Shaping an antibody Fv against a LysR family regulator

The starting design is an antibody Fv set against a helical surface of a LysR family transcriptional regulator from Gammaproteobacteria. All structures and outcomes here are predictions from a structural model, plausible but untested by experiment.

Target sequence: MDLRRFITLKTVVEEGSFLRASQKLCCTQSTVTFHIQQLEQEFSVQLFEKIGRRMCLTREGKKLLPHIYELTRVMDTLREAAKKESDPDGELRVVSGETLSLIHIGRCRRLEYSVD

Starting design: VH: EVQLQESGPSLVKPSQTLSLTCSVTGDSITSNSWSWIRKFPGNKLEYMGYINILGLPFYHPSLKSRISITRDTSKNQHYLQLSSVTTEDTATYYCANTEGDYWGEGTLVTVSA VL: DIVLTQSPATLSVTPGDSVSLSCRASQSVFLFLHWYQQKSHESPRLLIKYEDLRESGIPSRFSGSGSGTDFTLSINSVETEDFGMYFCQQSYSAPFTFGGGTKLEIK

The predicted pose of the binder on its target:
Amino acid sequence: MDLRRFITLKTVVEEGSFLRASQKLCCTQSTVTFHIQQLEQEFSVQLFEKIGRRMCLTREGKKLLPHIYELTRVMDTLREAAKKESDPDGELRVVSGETLSLIHIGRCRRLEYSVD
Amino acid sequence: EVQLQESGPSLVKPSQTLSLTCSVTGDSITSNSWSWIRKFPGNKLEYMGYINILGLPFYHPSLKSRISITRDTSKNQHYLQLSSVTTEDTATYYCANTEGDYWGEGTLVTVSA
Amino acid sequence: DIVLTQSPATLSVTPGDSVSLSCRASQSVFLFLHWYQQKSHESPRLLIKYEDLRESGIPSRFSGSGSGTDFTLSINSVETEDFGMYFCQQSYSAPFTFGGGTKLEIK
Repeated sequence: MDLRRFITLKTVVEEGSFLRASQKLCCTQSTVTFHIQQLEQEFSVQLFEKIGRRMCLTREGKKLLPHIYELTRVMDTLREAAKKESDPDGELRVVSGETLSLIHIGRCRRLEYSVD
Repeated sequence: EVQLQESGPSLVKPSQTLSLTCSVTGDSITSNSWSWIRKFPGNKLEYMGYINILGLPFYHPSLKSRISITRDTSKNQHYLQLSSVTTEDTATYYCANTEGDYWGEGTLVTVSA
Repeated sequence: DIVLTQSPATLSVTPGDSVSLSCRASQSVFLFLHWYQQKSHESPRLLIKYEDLRESGIPSRFSGSGSGTDFTLSINSVETEDFGMYFCQQSYSAPFTFGGGTKLEIK
């Protein structure tokens, strides 16, 4: 599962438009649309509907939102755990590349995937 | 239908640990996130914290040194422990699902010498 | 912590009046604002979730609206069973928080 699609959904919700979300994510509107469509296919749900010129969350989209935001809170928990398990200065160690790639958690380094 | 019921002592002495149980019927405890909320005298509500479906707790920062929220999937129960209580912890304690559509009846806990 | 400020603290009305209760967040909580009713000796009852979604079984006289930091619960034609406490609650950022409440009382 590509966590970037969940970040895209969160960004669309917070920006209130696909255009503003694409600008904030430094990607094209086509990429934003593709990410949302992939989520809709994966969960067999319509997340947005067009009302006039605007894309608005559906009732189903609103019901999924708390779960998407809980994933974000879990990711923050992992970042805080990495901070407390890092060297004495407590500096957060970098997660580079994909969000599911490598997360260093102190001296253990056992977590290869951070969600699920 | 999902039903929640709090149980535990109604009177706790200062410096002791308050321990409450929430029993869940009508659904598996692993299918939801579960919260503890308390209402103080004067009708003020405090969201104490919750345990998510992965079993990870999230606590109010003012309680973080004293609070523990855990669950036992075999008993279909989740628990609140609040250590080092004072009279300021006197409140009605509720368990709920984090979405807020299922609530227990609440249990009054008085902290008194 | 996100502070939710509810106003007025008390609202005295006659049954049949229409009223609006305000909740202001210290930062945007986007759609993650919920409204509860609590009557004496009862558990809180969820009325509105995610700004404007009315819960099943809640009368249509209850409606919610908002703009990320400013939220309103509207009750059209207050009925005698509506008197009690009303709380807003945010679930955008942990720790989740409640507003201080508005008491709706009979005039």

Numbering runs sequentially along each chain, not by an antibody scheme. Binder residues are marked heavy or light, and all others belong to the target.

Heavy Tyr50 and heavy Asn52 hydrogen-bond to Glu70, the tyrosine also bonding to Arg73. Heavy Leu54 and heavy Leu56 cover Val74, heavy Phe58 and light Phe96 lie against Arg73, and heavy Glu99 and light Tyr50 meet Pro66. CDR-L1 spans Glu14, Lys62, Leu65 and Tyr69, while light Asp52 forms a salt bridge with Lys62.

Each variant is made from the current lead, initially this design, and its edits are kept only if it outranks that lead.

Problem: What does light L31E/D52G, in CDR-L1 and CDR-L2, do to predicted binding?

Solution: Predicted binding is reduced. Light Leu31 rests against Lys62 and Leu65 in the lead, and light Asp52 pairs with Lys62. The variant cannot be placed reliably, but losing both a nonpolar contact and that salt bridge is a plausible cause.

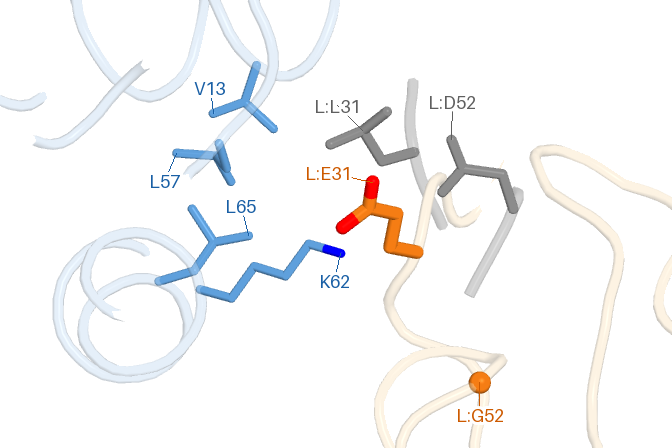
Light L31E/D52G near target Lys62 and Leu65, with old side chains in gray, new ones in orange and target residues in blue. Throughout, dashed lines are the polar contacts of just the one model drawn; the discussion ignores those that don't recur across predictions.

Problem: How does heavy Y50E in CDR-H2 fare with light F30K/F32V in CDR-L1?

Solution: The modelled interface improves, and this variant becomes the current lead. Heavy Glu50 trades the tyrosine's hydrogen bonds for a salt bridge with Arg73. Light Lys30 keeps the Glu14 contact and adds a salt bridge with Glu15, while light Val32 retains Tyr69 but leaves Leu65. The binder shifts, moving heavy Asn52 from Glu70 to Val74 and Thr77, and heavy Leu56 from Val74 to Thr77. Complementary charges probably help, though no single edit can be credited.

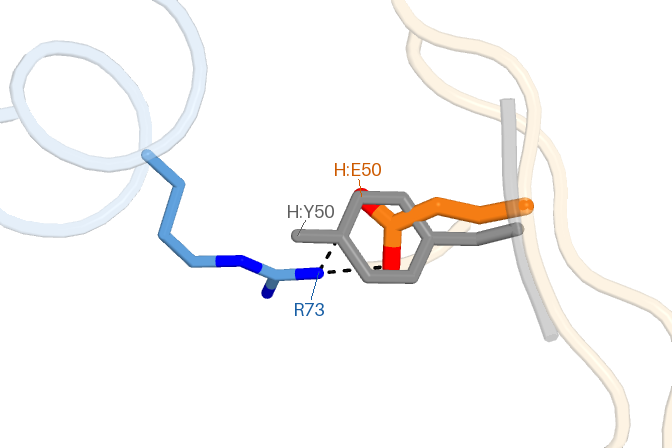
Heavy Y50E beside target Arg73, with the old binder laid onto the new pose.

Problem: What follows from heavy N52R/I53V in CDR-H2 with light F96D in CDR-L3?

Solution: The calculation strongly disfavors it and finds no dependable pose. In the lead, heavy Asn52 touches Val74 and hydrogen-bonds to Thr77, heavy Ile53 grazes Glu70, and light Phe96 lies against Arg73. Arginine may be too long for the asparagine's place, and aspartate, despite its charge, may not replace a ring against Arg73.

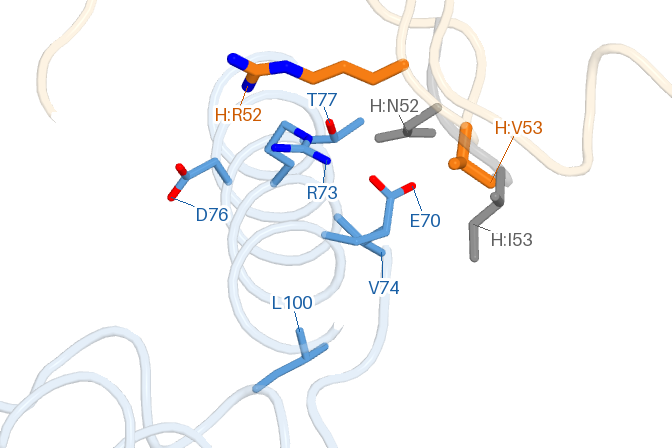
Heavy N52R/I53V near target Glu70, Val74 and Thr77.

Problem: Where does heavy I53L/P57G, within CDR-H2, rank?

Solution: It scores far below the lead, with its placement uncertain. Heavy Ile53 and heavy Pro57 only brush Glu70 and Thr77, respectively, so contacts explain little. Exchanging rigid proline for flexible glycine may loosen the loop.

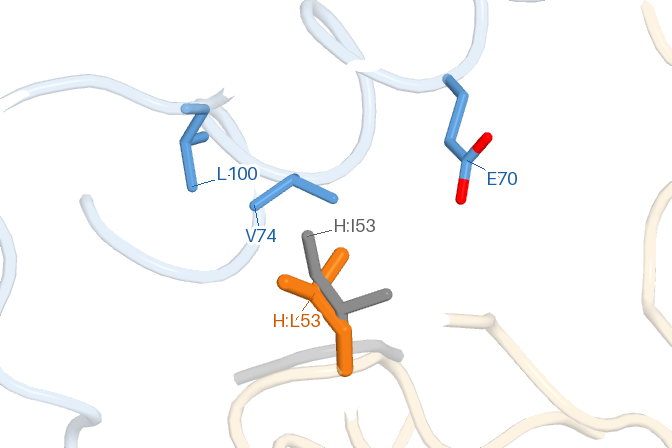
Heavy I53L near target Glu70 and Val74, with the variant laid onto the earlier pose.

Problem: What is the effect of heavy T98H in CDR-H3 with light Y50K/S56A in CDR-L2?

Solution: Predicted binding is greatly reduced, and no reliable pose emerges. In the lead, light Tyr50 lies against Pro66 and Tyr69 and makes a backbone hydrogen bond to Lys62. Heavy Thr98 scarcely reaches Arg73 and light Ser56 has no lasting contact, making the lost ring the likeliest suspect.

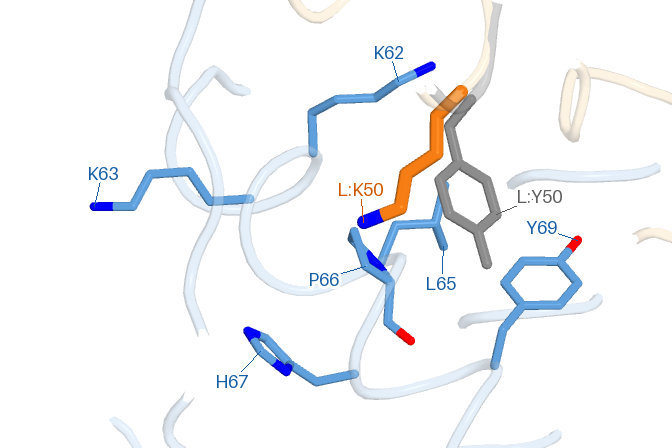
Light Y50K near target Lys62, Pro66 and Tyr69, with the variant laid onto the earlier pose.

Problem: How does heavy N32Y/L56V/T98S, with an edit in each heavy CDR, compare?

Solution: The modelled interface deteriorates. Heavy Leu56 reaches Thr77, Leu78 and Ala81, whereas the shorter valine reaches only Thr77. The pose moves and heavy Asn52 leaves Val74. Neither heavy Tyr32 nor heavy Ser98 offers a steady contact in return.

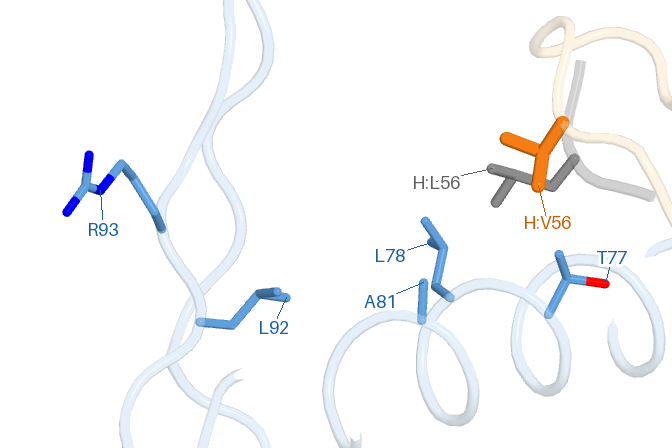
Heavy L56V beside target Thr77, Leu78 and Ala81.

Problem: What happens with heavy L56N/T98S, in CDR-H2 and CDR-H3?

Solution: The pair is predicted to impair binding severely. The new contacts are uncertain, but polar asparagine seems a poor substitute for heavy Leu56 against nonpolar Leu78 and Ala81. Heavy Thr98 has only a marginal contact with Arg73 to lose.

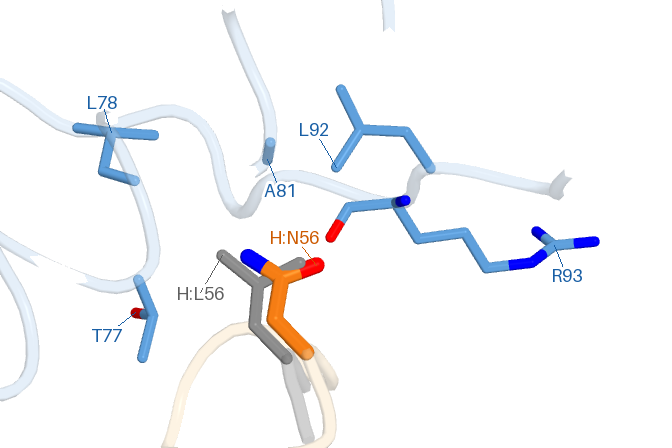
Heavy L56N near target Thr77, Leu78 and Ala81, with the variant laid onto the earlier pose.

Problem: How does the calculation treat heavy L56F in CDR-H2 with light L31I in CDR-L1?

Solution: It strongly disfavors them. Heavy Phe56 keeps Thr77 and Ala81 but misses Leu78, and light Ile31 keeps Val13 but misses Leu65. The binder moves, bringing heavy Ile53 onto Val74 in place of heavy Asn52 and breaking the links from light Lys30 to Glu15 and light Tyr50 to Lys62. Both replacements are hydrophobic, which suggests that shape matters too.

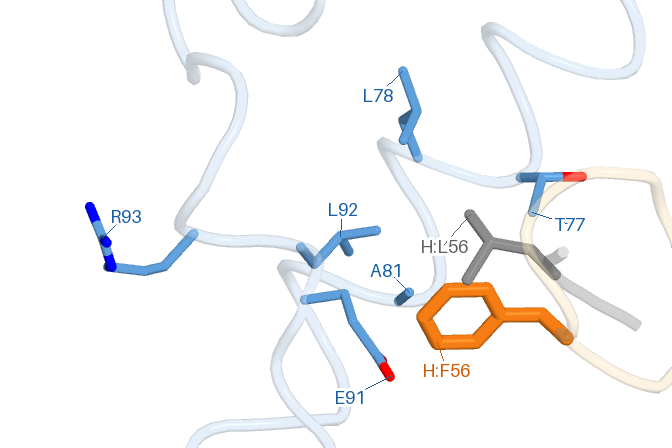
Heavy L56F beside target Thr77, Leu78 and Ala81.

Problem: What comes of heavy S33R/N52E, in CDR-H1 and CDR-H2?

Solution: The variant scores far below the lead and cannot be positioned with confidence. Heavy Ser33 sits at the edge of Glu70, where arginine could pair in principle but may lack room. Glutamate would put a charge where neutral heavy Asn52 meets Val74 and Thr77.

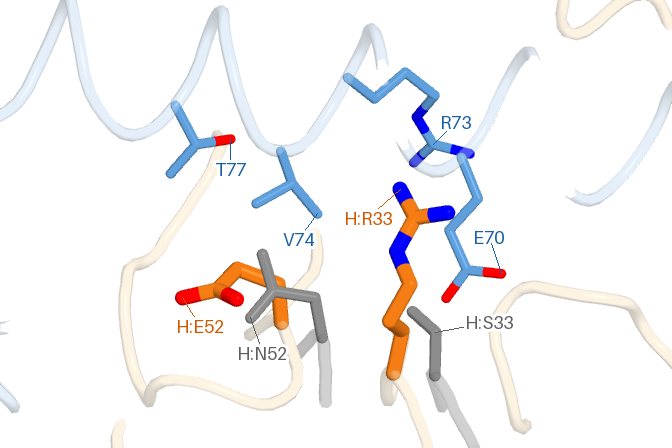
Heavy S33R/N52E near target Glu70, Val74 and Thr77.

Problem: What does heavy G55S/E99F, in CDR-H2 and CDR-H3, do?

Solution: Predicted binding is improved, and both edits enter the current lead. Heavy Glu99 holds a negative charge close to Glu70. Phenylalanine removes that likely repulsion and, in a shifted pose, lies against Pro66, His67 and Glu70. Heavy position 55 has no steady contact before or after, so the gain probably comes from CDR-H3, though that edit is not tested alone.

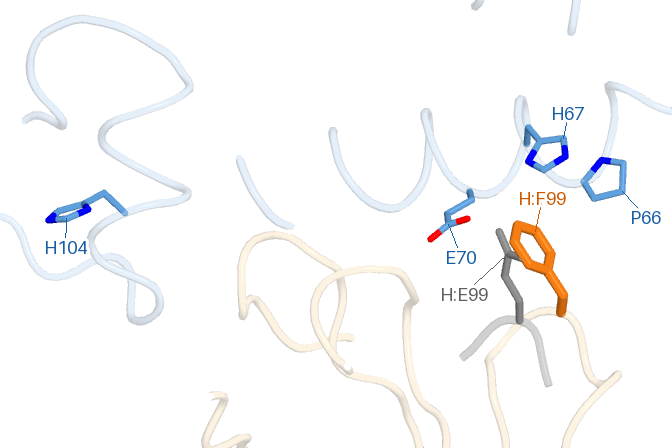
Heavy E99F beside target Pro66, His67 and Glu70.

Problem: How does heavy S33R/L56W, in CDR-H1 and CDR-H2, fare with light L31F in CDR-L1?

Solution: Predicted binding falls sharply, leaving no trustworthy pose. In the lead, heavy Ser33 now hydrogen-bonds to Glu70, heavy Leu56 covers Thr77 and Leu78, and light Leu31 covers Val13 and Leu65. Every replacement is bulkier, so crowding is a reasonable inference.

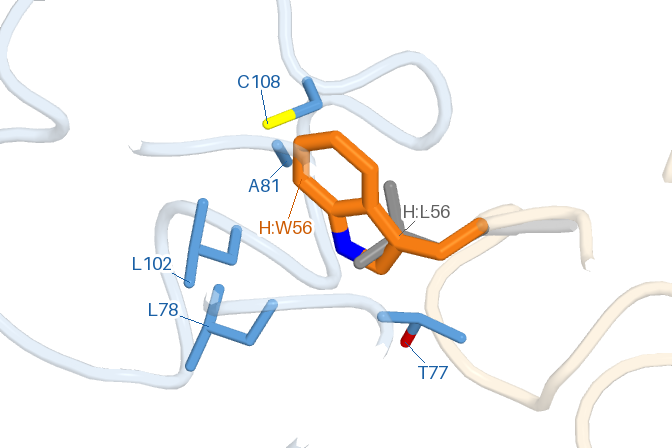
Heavy L56W near target Thr77, Leu78 and Ala81, with the variant laid onto the earlier pose.

Problem: Where does heavy L56I in CDR-H2 with light V32T in CDR-L1 rank?

Solution: It scores below the lead. Heavy Ile56 keeps Thr77 but loses Leu78, perhaps because it branches nearer the backbone than leucine. Light Thr32 still meets Tyr69, although with a more polar surface. Elsewhere, heavy Asn52 leaves Val74 and light Lys49 leaves Pro66.

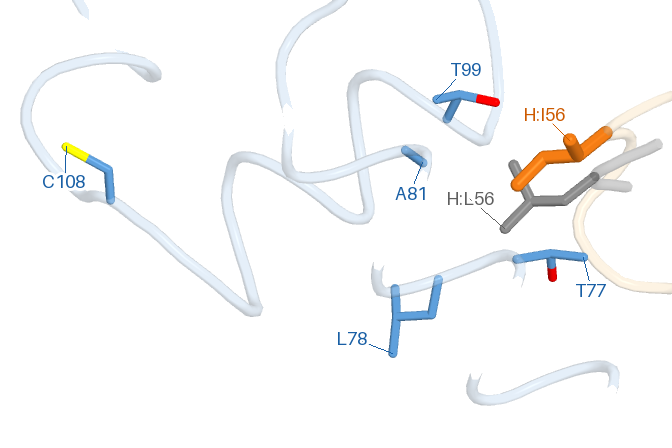
Heavy L56I beside target Thr77, Leu78 and Ala81.

Problem: What is the effect of heavy L54F/L56D, within CDR-H2?

Solution: It is strongly disfavored by the calculation, and its pose is unresolved. The original leucines cover Val74, Thr77 and Leu78. Burying aspartate on this largely nonpolar stretch is probably costly, and phenylalanine may fit Val74 less well.

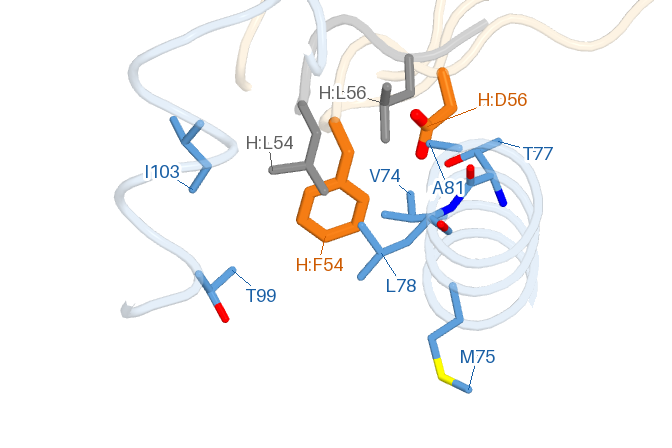
Heavy L54F/L56D near target Val74, Thr77 and Leu78, with the variant laid onto the earlier pose.

Problem: How does heavy I53T/F58Y, also in CDR-H2, compare?

Solution: The modelled interface deteriorates markedly. Neither position holds a steady target contact before or after, so the effect appears indirect. Heavy Asn52 loses its hydrogen bond to Thr77, light Leu31 leaves Val13, and light Lys49 leaves Pro66.

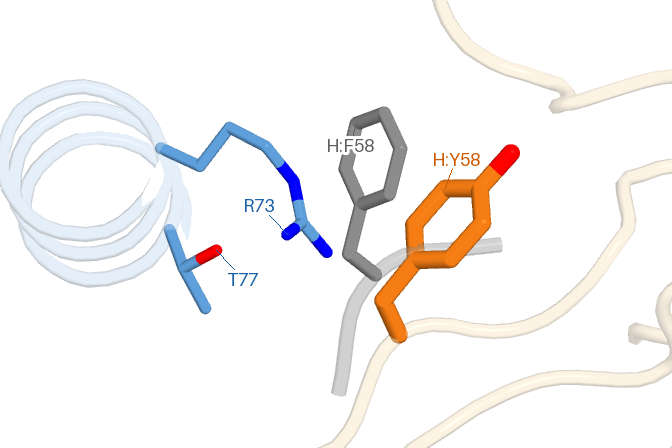
Heavy F58Y near target Arg73 and Thr77.

Problem: What follows from heavy T98V/F99Q, within CDR-H3?

Solution: The calculation favors this variant, which becomes the current lead. Heavy Gln99 gives up the ring's contact with His67 but stays against Pro66, and it hydrogen-bonds to the Pro66 backbone and to Glu70. A neutral amide seems to satisfy these polar groups without the original glutamate's repulsion. Heavy Val98, like the threonine, only skims Arg73, and light Leu53 gains contact with Pro66.

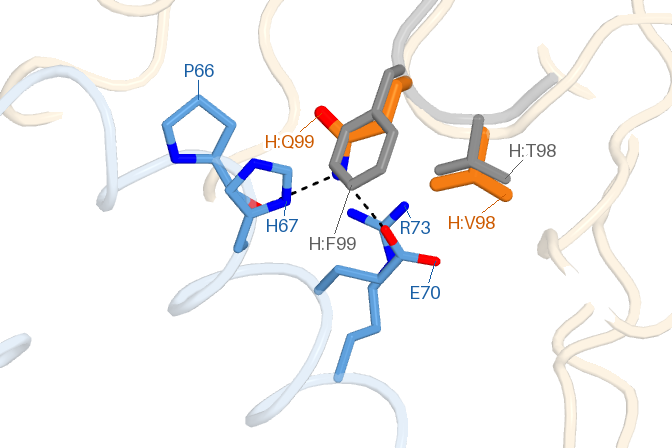
Heavy T98V/F99Q beside target Pro66, His67, Glu70 and Arg73.

Problem: What happens with heavy S33T in CDR-H1 and light Y50L in CDR-L2?

Solution: Predicted binding is much reduced. Heavy Thr33 preserves the hydrogen bond to Glu70, which heavy Val98 now also touches. Light Leu50 meets Leu65 and Pro66 but lacks the tyrosine's Tyr69 contact and backbone bond to Lys62, the more likely source of the loss.

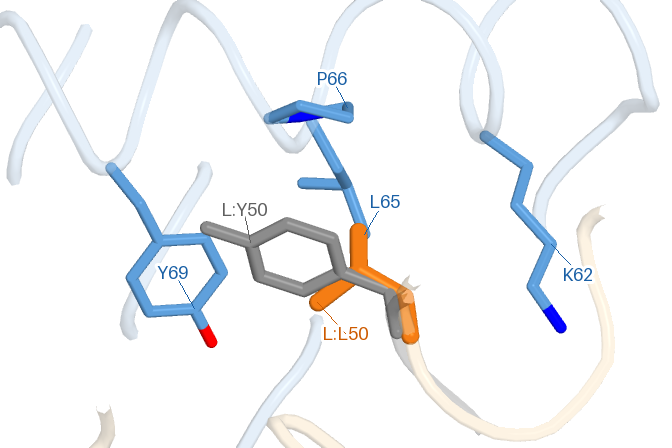
Light Y50L among target Lys62, Leu65, Pro66 and Tyr69.

Problem: How does heavy F58M in CDR-H2 fare with light Y50N/L53I in CDR-L2?

Solution: It scores far below the lead. Light Asn50 retains only Pro66, and light Ile53 exchanges Pro66 for Arg59 while keeping Lys62 and Lys63. As the binder shifts, light Lys30 trades its Glu15 salt bridge for a bond to the Glu14 backbone, and light Leu31 leaves Val13. New contacts, including heavy Met58 against Arg73, apparently do not compensate.

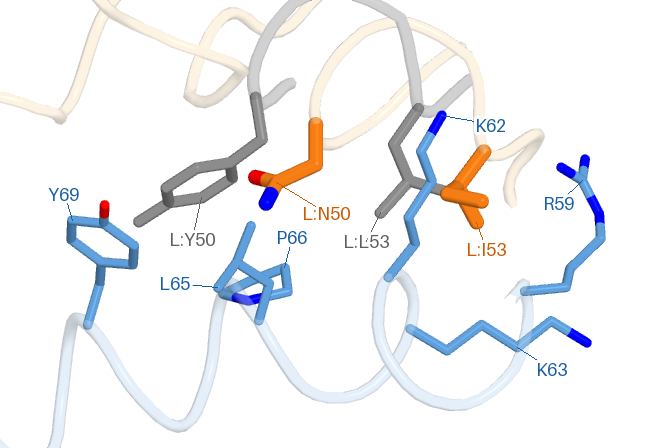
Light Y50N/L53I near target Arg59, Lys62, Lys63, Pro66 and Tyr69.

Problem: What does heavy N52Q in CDR-H2 do together with light K30R in CDR-L1?

Solution: The pair is predicted to impair binding. Heavy Gln52 preserves the Val74 contact and Thr77 hydrogen bond. Light Arg30 stays against Glu14 but loses the Glu15 salt bridge and approaches positively charged Lys24. Heavy Lys64 likewise nears Lys84, while heavy Leu56 leaves Ala81 and light Leu31 leaves Val13. Poorer charge pairing and looser packing may both contribute.

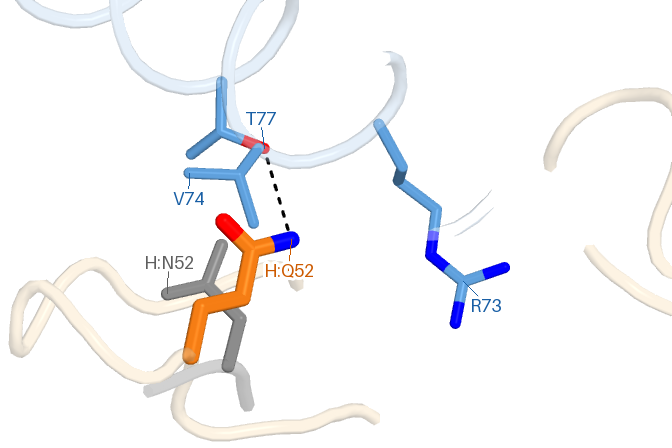
Heavy N52Q beside target Arg73, Val74 and Thr77.

The best design overall carries heavy Y50E/G55S/T98V/E99Q and light F30K/F32V. It scores far above the start, and its interface is predicted with confidence.

Final design: VH: EVQLQESGPSLVKPSQTLSLTCSVTGDSITSNSWSWIRKFPGNKLEYMGEINILSLPFYHPSLKSRISITRDTSKNQHYLQLSSVTTEDTATYYCANVQGDYWGEGTLVTVSA VL: DIVLTQSPATLSVTPGDSVSLSCRASQSVKLVLHWYQQKSHESPRLLIKYEDLRESGIPSRFSGSGSGTDFTLSINSVETEDFGMYFCQQSYSAPFTFGGGTKLEIK

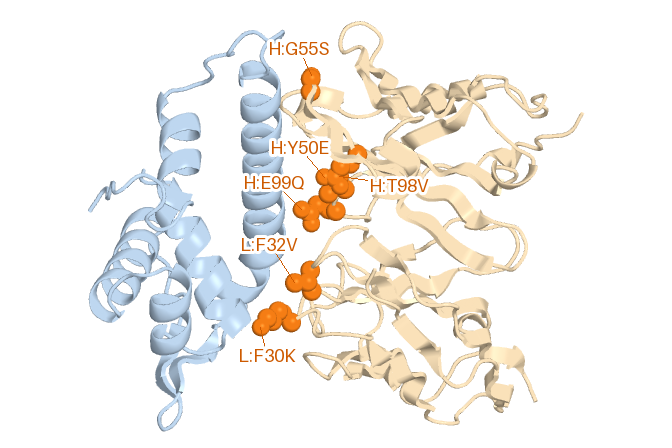
The whole final complex, with the target in pale blue, the binder in pale orange and side chains that differ from the start as orange spheres.

The predictions favor a binder that answers this target's charges: heavy Glu50 for Arg73, light Lys30 for Glu15, and light Glu51 and light Asp52 for Lys62. Around Glu70 they favor neutral hydrogen-bond donors, namely a small heavy Ser33 and the amide of heavy Gln99. Another amide, heavy Asn52, suits Val74 and Thr77.

For packing, they favor heavy Leu54 against Val74, heavy Leu56 across Thr77, Leu78 and Ala81, and the ring of light Tyr50 against Pro66 and Tyr69. Light Leu31, light Val32, light Leu53 and light Phe96 supply further nonpolar contacts. Every variant replacing heavy Leu56, light Leu31 or light Tyr50 ranks lower, although each carries other edits too.

The predictions argue against like charges facing each other, bulky or charged replacements at heavy positions 33 and 52, and polar groups against Leu78. They also suggest caution with CDR-H2 residues such as heavy Ile53, which hardly contact the target but may hold their neighbors in place.